# Fitting a nanobody to a Listeria effector binding domain

The surface this nanobody covers is built from helices, strands and their connecting loops, and it mixes aromatic and aliphatic side chains with polar ones. It belongs to an integron-associated effector binding protein domain-containing protein from Listeria.

Target sequence, possibly a single domain: MQEIYWISETRTNNFNDPEVAAKIGGLWQEAQKLQQTDATFYGIYADYESDYKGDYTVSVASNMPHSENAKKIMIPEQPYQVFNVEKDVFTTWQEIWNTELHRSYLFDYEEYAPDGSIRIYIGLNA

Starting nanobody: QLQLQESGPGLVKPSETLSLTCTVSGGLLLSVLFHNGWIRQPPGKGLEWIGHISKKGITYYNPSLENRVTISVDTSKNQFSLKLSSVTAADTAVYYCAREFHGGAGIPYIEIVYRGQGTLVTVSS

Computed backbone of the complex, before any changes:
């Protein structure tokens, strides 16, 4: 079970929050201030109100603690389907939405490796 | 404190290459968290995205400009740069270097959330 360290989060909605881009960008701006050159970073999507059209909480985390009191997140044990990001994160999410998946809507995450590769893990019903 | 500062000639002759450099101070030049990019604003018009480069060196350019654009990185100088070839008067604009963060869950391209002050480049004989 992998422990990761919370950095920041916000509550938003892709379709009815006009601030969604600024809110998400702000989370990544906070993460970059830590200057963790060799860290893996995570974009976490949880507390879904419903499906992808509803409200959700998006969090940014890394595998390196930024303080002695850094809040920990435990990635849940569940089945995941993994999508490699080839072009960009946006088009990969569009592919995910257009793929017939039995999504759990419990915990989904993006993994940003220090070499620049990105993968998206979509939680599934067992 | 992170700063992005554009530099380069303010006047470029038609058919020549526009060349700008962005110097990054107070923060990382490269990270998986962002792309380094360029935008411009022609007089009296809105912002136009030019393109960006990732930490891995992968570039994407605005299709309307892609045949003329090169974005590159010089890690030894903490700089990234723009070259725009074969310029015309239509390329007169304020040019900004920028830092682009990833969009999440179905968000289209994240707007540029951090940019420099901008530098005017005029294309004229």
């Amino acid at each position: 079970m992998q422990e990761i360290y919370w950095i920041s989060e916000t509550r938003t909605n892709n379709f009815n929050d006009p601030e969604v881009a600024a809110k998400i960008g702000g989370l990544w701006q906070e993460a970059q201030k830590l200057q963790q050159t060799d860290a893996t970073f995570y974009g976490i999507y949880a507390d879904y109100e419903s499906d992808y059209k509803g409200d959700y909480t998006v969090s940014v985390a890394s595998n390196m603690p930024h303080s002695e009191n850094a809040k920990k997140i435990m990635i849940p044990e569940q089945p995941y389907q993994v999508f490699n990001v080839e072009k960009d994160v946006f088009t990969t999410w569009q592919e995910i939405w257009n793929t017939e998946l039995h999504r759990s809507y419990l915990f989904d995450y993006e993994e940003y490796a220090p070499d620049g590769s990105i993968r998206i893990y979509i939680g599934l019903n067992a | 404190q992170l700063q992005l500062q554009e530099s380069g000639p303010g006047l470029v002759k038609p058919s020549e290459t526009l060349s700008l450099t962005c110097t990054v101070s107070g923060g990382l030049l490269l990270s998986v968290l962002f792309h380094n990019g360029w935008i411009r604003q022609p007089p009296g018009k809105g912002l136009e995205w030019i393109g960006h480069i990732s930490k891995k060196g992968i570039t994407y350019y605005n299709p309307s400009l892609e045949n003329r654009v090169t974005i590159s990185v010089d890690t030894s100088k903490n700089q990234f740069s723009l070259k725009l070839s074969s310029v015309t008067a239509a390329d007169t604009a304020v040019y900004y270097c920028a830092r682009e963060f990833h969009g999440g869950a179905g968000i289209p391209y994240i707007e540029i959330v951090y940019r420099g002050q901008g530098t005017l480049v005029t294309v004229s004989s």

Every structure and every effect on binding here is computed, not measured. Numbering is sequential along each chain and follows no antibody scheme. Substitutions are always in the binder, and target residues are marked as such.

## L33N

L33, in CDR1, rests against target W28, A31, Q32 and F41. As far as predicted binding goes, L33N is detrimental. The design cannot be placed reliably, but a polar amide probably suits this largely greasy patch poorly.

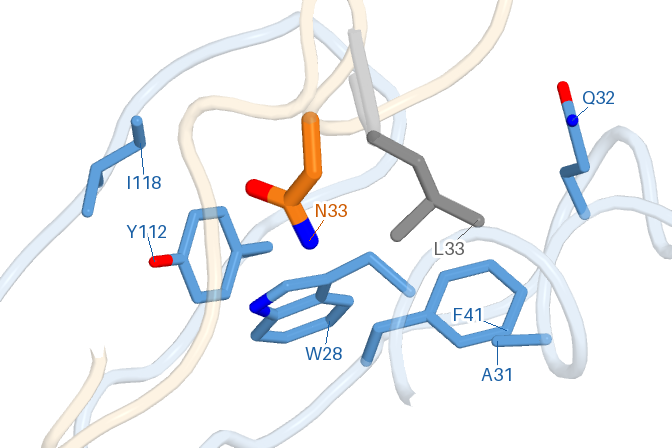
L33N, overlaid on the earlier design's pose near target W28, A31, Q32 and F41, with the old side chain gray, the new one orange and target residues blue. Only one of the repeated predictions is pictured each time, with dashes for its possible hydrogen bonds; the text counts only contacts that most of the models share.

## R99N

R99, in CDR3, hydrogen bonds to target Q32. It seems that R99N is unfavorable to modelled binding. No dependable geometry emerges, though asparagine may simply be too short to reach the same partner.

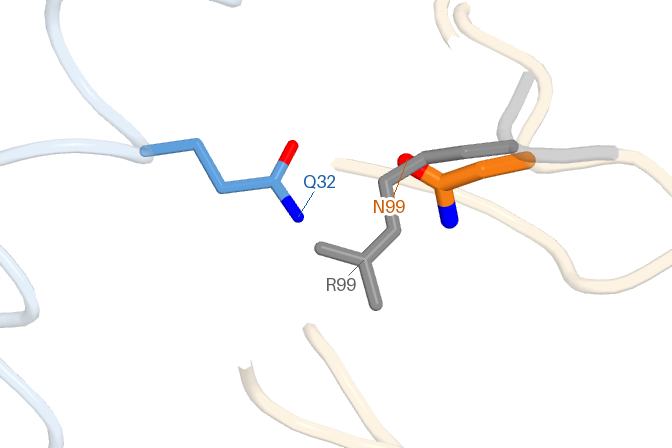
R99N beside target Q32.

## G104F

G104, in CDR3, only grazes target I24, Y45, V89, W93 and E110. Honestly, G104F looks like a wash in the prediction, so it is not kept. The ring meets target I24 and Y45, and binder I112 gains contacts while binder V113 loses its contact with target Q29. The cost of accommodating the ring may cancel the added packing.

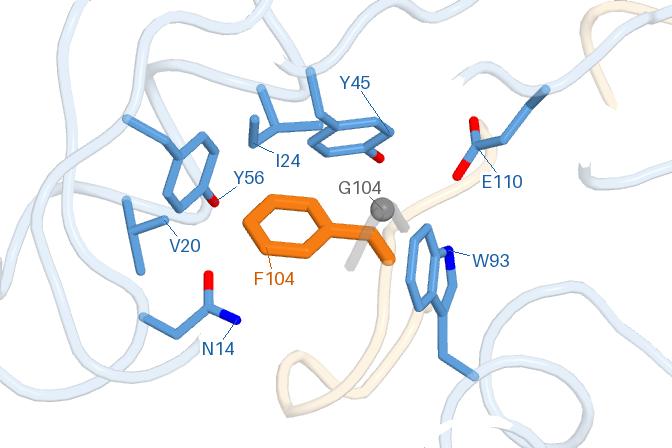
G104F among target I24, Y45, W93 and E110.

## F34Q

F34, in CDR1, just brushes target Q32. Carrying F34Q, the binder is predicted to bind far worse than the starting design. Its placement is uncertain, and so faint a contact doesn't explain the loss. Perhaps the ring supports the binder's own loops.

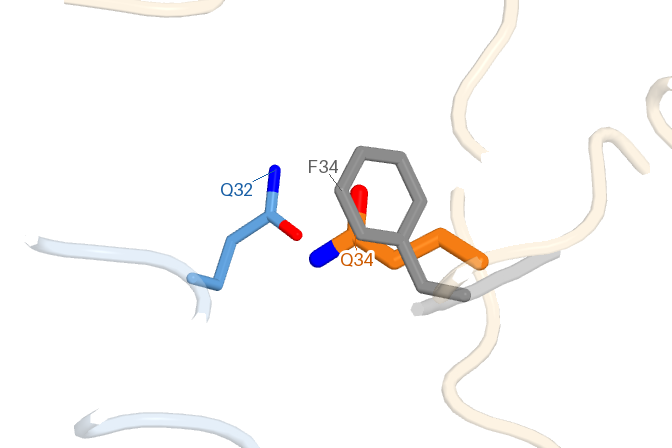
F34Q near target Q32.

## V32E

V32, in CDR1, sits against target Y112, G116 and I118. For computed binding, V32E is strongly detrimental. There is no trustworthy complex to inspect, but burying a carboxylate among nonpolar groups is likely to be costly.

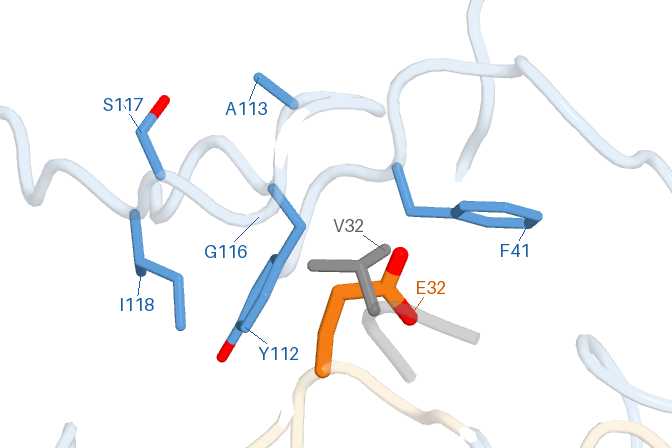
V32E with target F41, Y112, G116 and I118.

## K55V

K55, in CDR2, hydrogen bonds to the backbone of target P114. K55V appears unfavorable to predicted binding. The design finds no reliable position, so the cause stays open: a branched, nonpolar residue might disturb the loop regardless of that bond.

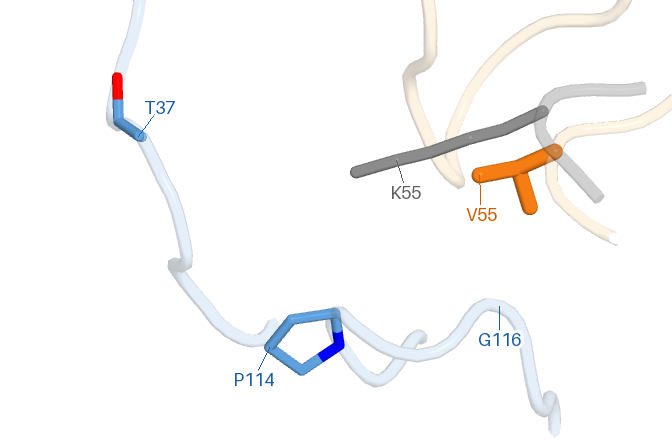
K55V near target T37, P114 and G116.

## A105P

A105, in CDR3, lies against target Y45 and makes backbone hydrogen bonds to target N14 and Y45. The A105P design looks like a predicted improvement and becomes the best design so far.

Proline nestles against target Y45, W93 and W97, and binder I107 trades target N14 for I24. The earlier hydrogen bonds are gone (proline has no backbone NH to donate). Packing against aromatic rings, perhaps helped by a stiffer loop, probably outweighs that loss.

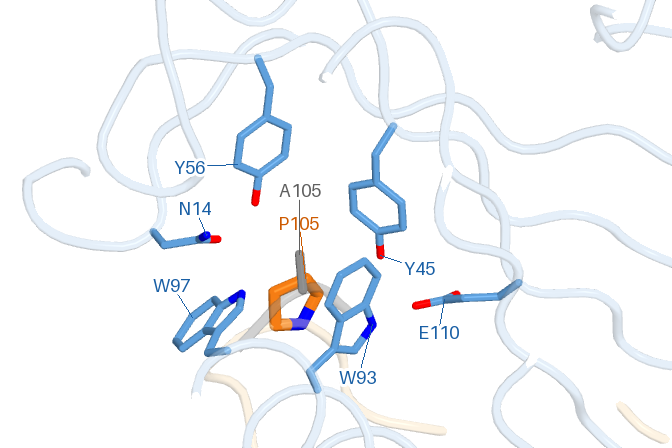
A105P among target N14, Y45, W93 and W97.

## V32F

With P105 in place, V32 contacts target Y112, A113 and G116. Carrying V32F, the binder is expected to bind far worse than the best design so far. No clear binding mode remains. Since glutamate also fares badly, this site probably needs something both small and nonpolar.

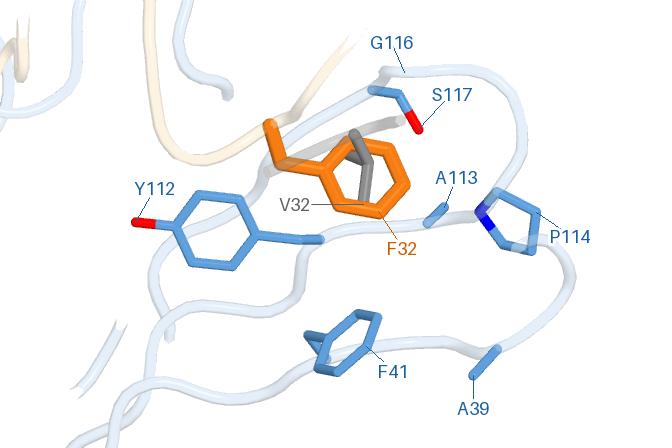
V32F with target F41, Y112, A113 and G116.

## G104M

G104 now skims target Y45, V89, F90 and W93. As far as modelled binding goes, G104M is detrimental. Methionine reaches target V20 and I24, but binder I107 loses its hold on the latter, so the two side chains may compete for space.

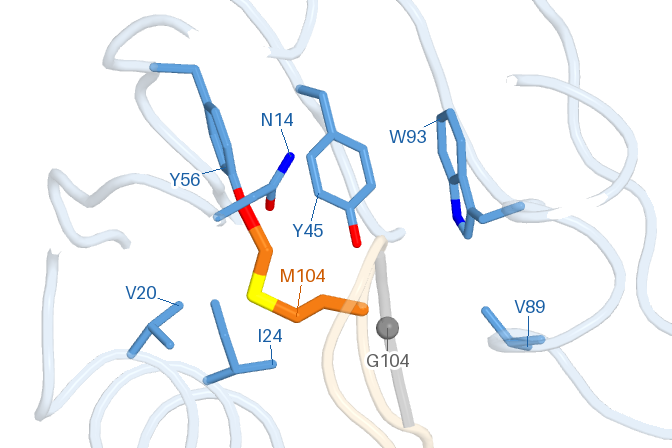
G104M among target V20, I24, Y45 and W93.

## G104E

The same glycine, lightly touching target Y45, V89, F90 and W93, becomes glutamate. It seems that G104E is very unfavorable to predicted binding. The side chain contacts target I24 and hydrogen bonds to target W28, but sits close to target E110. Repulsion between the acids likely overwhelms those gains.

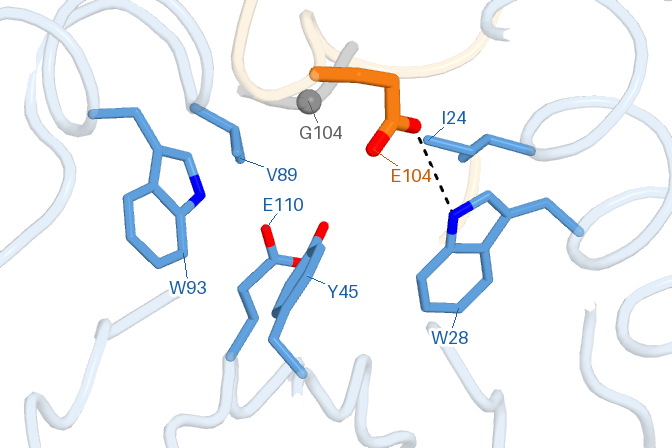
G104E near target I24, W28 and E110.

## H102S

H102, in CDR3, leans on target Y112 and I118. The H102S design looks like a step backward in the prediction. Serine makes only glancing contact with target V89 and Y112, which suggests it cannot fill the ring's space.

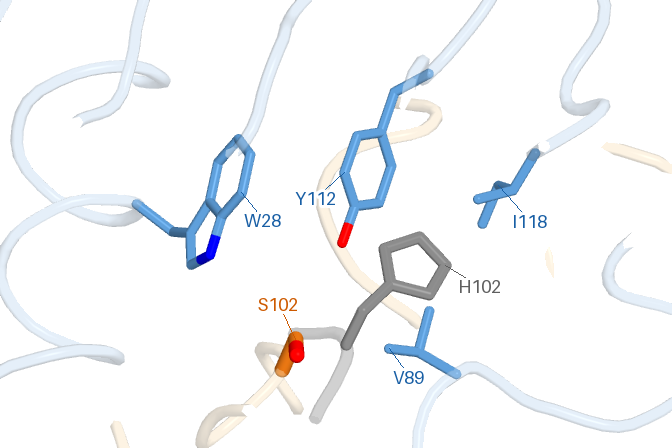
H102S with target V89, Y112 and I118.

## I107L

I107, in CDR3, covers target V20, A21 and I24 on a helix. With I107L, the binder is predicted to bind worse. Leucine keeps target V20 and A21 but misses I24. The change in branching probably spoils the fit, despite a new backbone hydrogen bond from binder G106 to target N14.

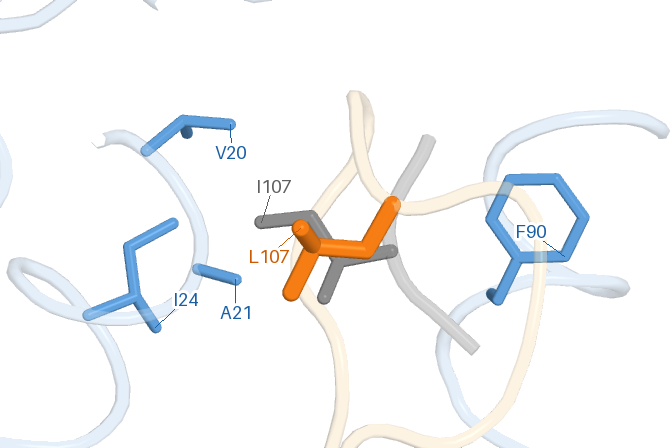
I107L beside target V20, A21 and I24.

## G104V

Valine replaces the glycine that skims target Y45, V89, F90 and W93. In terms of computed binding, G104V is detrimental. As with methionine, the new residue touches target I24 while binder I107 loses it. Phenylalanine's neutral result comes without P105, so the proline-containing loop may depend more on glycine's size or flexibility.

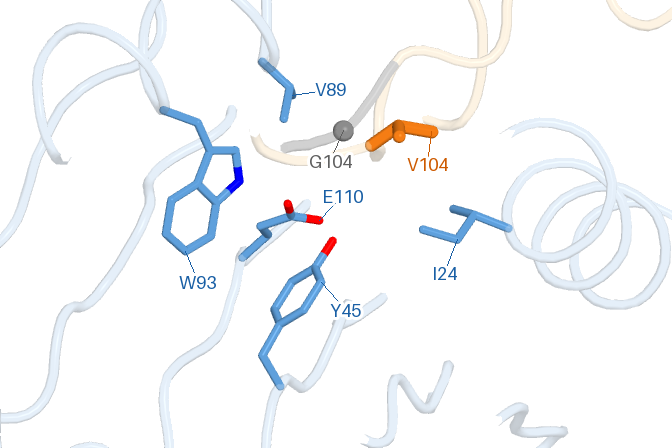
G104V among target I24, Y45, V89 and W93.

## L33I

L33 still lies against target W28, A31, Q32 and F41. It seems that L33I, placed in the best design so far, is favorable to predicted binding, and it is carried forward with A105P.

Isoleucine keeps the same partners, but contacts change elsewhere. Binder V32 moves from target A113 and G116 to P114, binder I112 gains target I24, and binder K55 loses its hydrogen bond. The new branching may seat the binder better, and that bond appears dispensable.

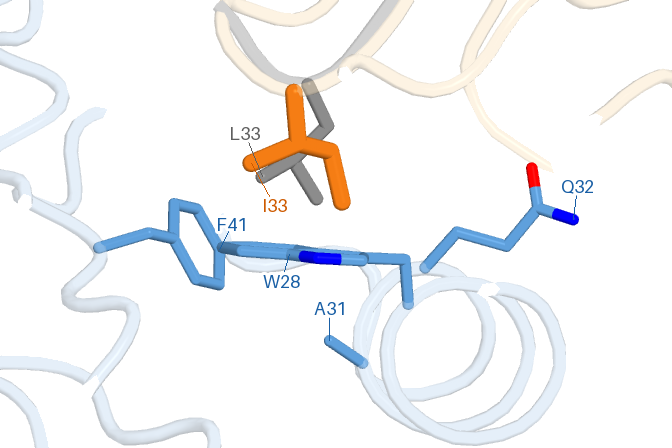
L33I with target W28, A31, Q32 and F41.

## H102A

H102 remains against target Y112 and I118. Honestly, H102A looks like a large step backward in modelled binding. Alanine merely grazes target D88 and V89, and binder I112 loses target I24 and G25. Together with serine, this suggests the position needs bulk.

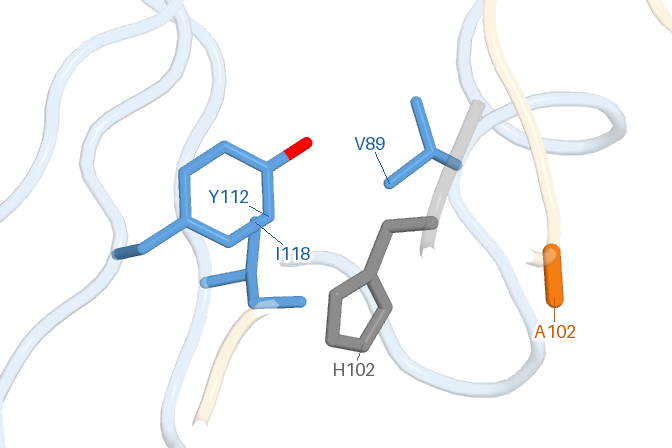
H102A near target V89, Y112 and I118.

## S54R

S54, in CDR2, has no consistent partner on the target. Carrying S54R, the binder is expected to bind far worse. Arginine hydrogen bonds to the backbone of target E86 and G116, and the whole binder shifts. Binder I33 and F34 gain contacts, but binder V32 leaves target F41 and P114, and binder L28 leaves target Q35. The new bonds probably come at the price of a better overall fit.

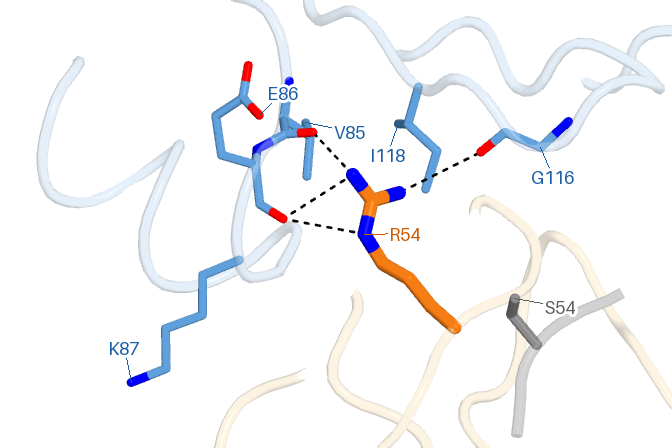
S54R with target E86, K87 and G116.

## F34N

F34 still makes only marginal contact with target Q32. As far as predicted binding goes, F34N is detrimental. Asparagine hydrogen bonds to that glutamine, yet binder I112 loses target I24 and G25. As with F34Q, a structural role for the ring is plausible.

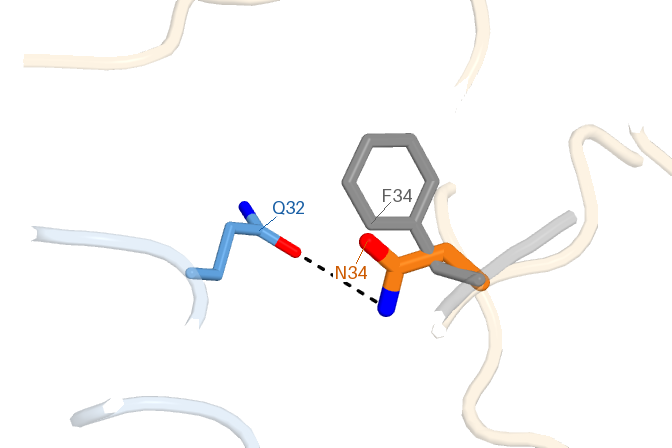
F34N beside target Q32.

## The final design: L33I and A105P

The best design overall carries L33I and A105P. It is predicted to bind far better than the starting nanobody, with moderate confidence in the modelled interface.

Final sequence: QLQLQESGPGLVKPSETLSLTCTVSGGLLLSVIFHNGWIRQPPGKGLEWIGHISKKGITYYNPSLENRVTISVDTSKNQFSLKLSSVTAADTAVYYCAREFHGGPGIPYIEIVYRGQGTLVTVSS

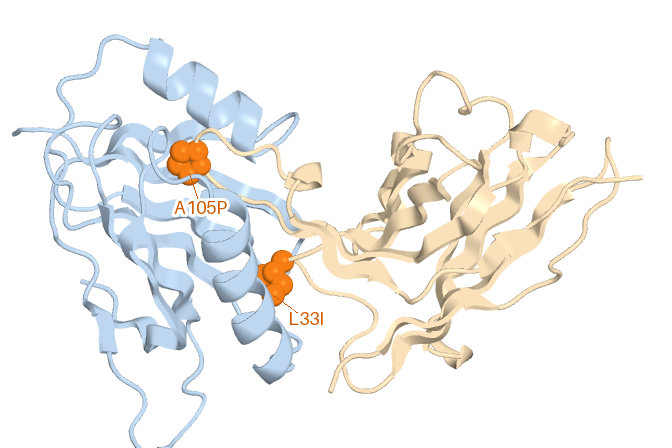
The final complex, with the target pale blue, the binder pale orange, and the L33I and A105P side chains as orange spheres.

## What this target wants from a binder

The predictions favor closely fitted, mostly nonpolar packing from CDR1 and CDR3. In CDR1, that means a compact valine at 32 against target F41, Y112 and P114, and isoleucine at 33 against target W28, A31, Q32 and F41.

In CDR3, they favor proline at 105 against target Y45, W93 and W97, isoleucine at 107 along target V20, A21 and I24, histidine's bulk at 102, and arginine's reach at 99. Binder F101, P108 and I112 add packing, though no substitution tests them.

The predictions argue against polar replacements at 32 to 34, an aromatic ring at 32, arginine at 54, valine at 55 and small residues at 102. Next to P105, glycine is the preferred residue at 104, and an acid there, close to target E110, is especially disfavored. A new hydrogen bond is a poor reason to keep a substitution if existing packing is lost along the way.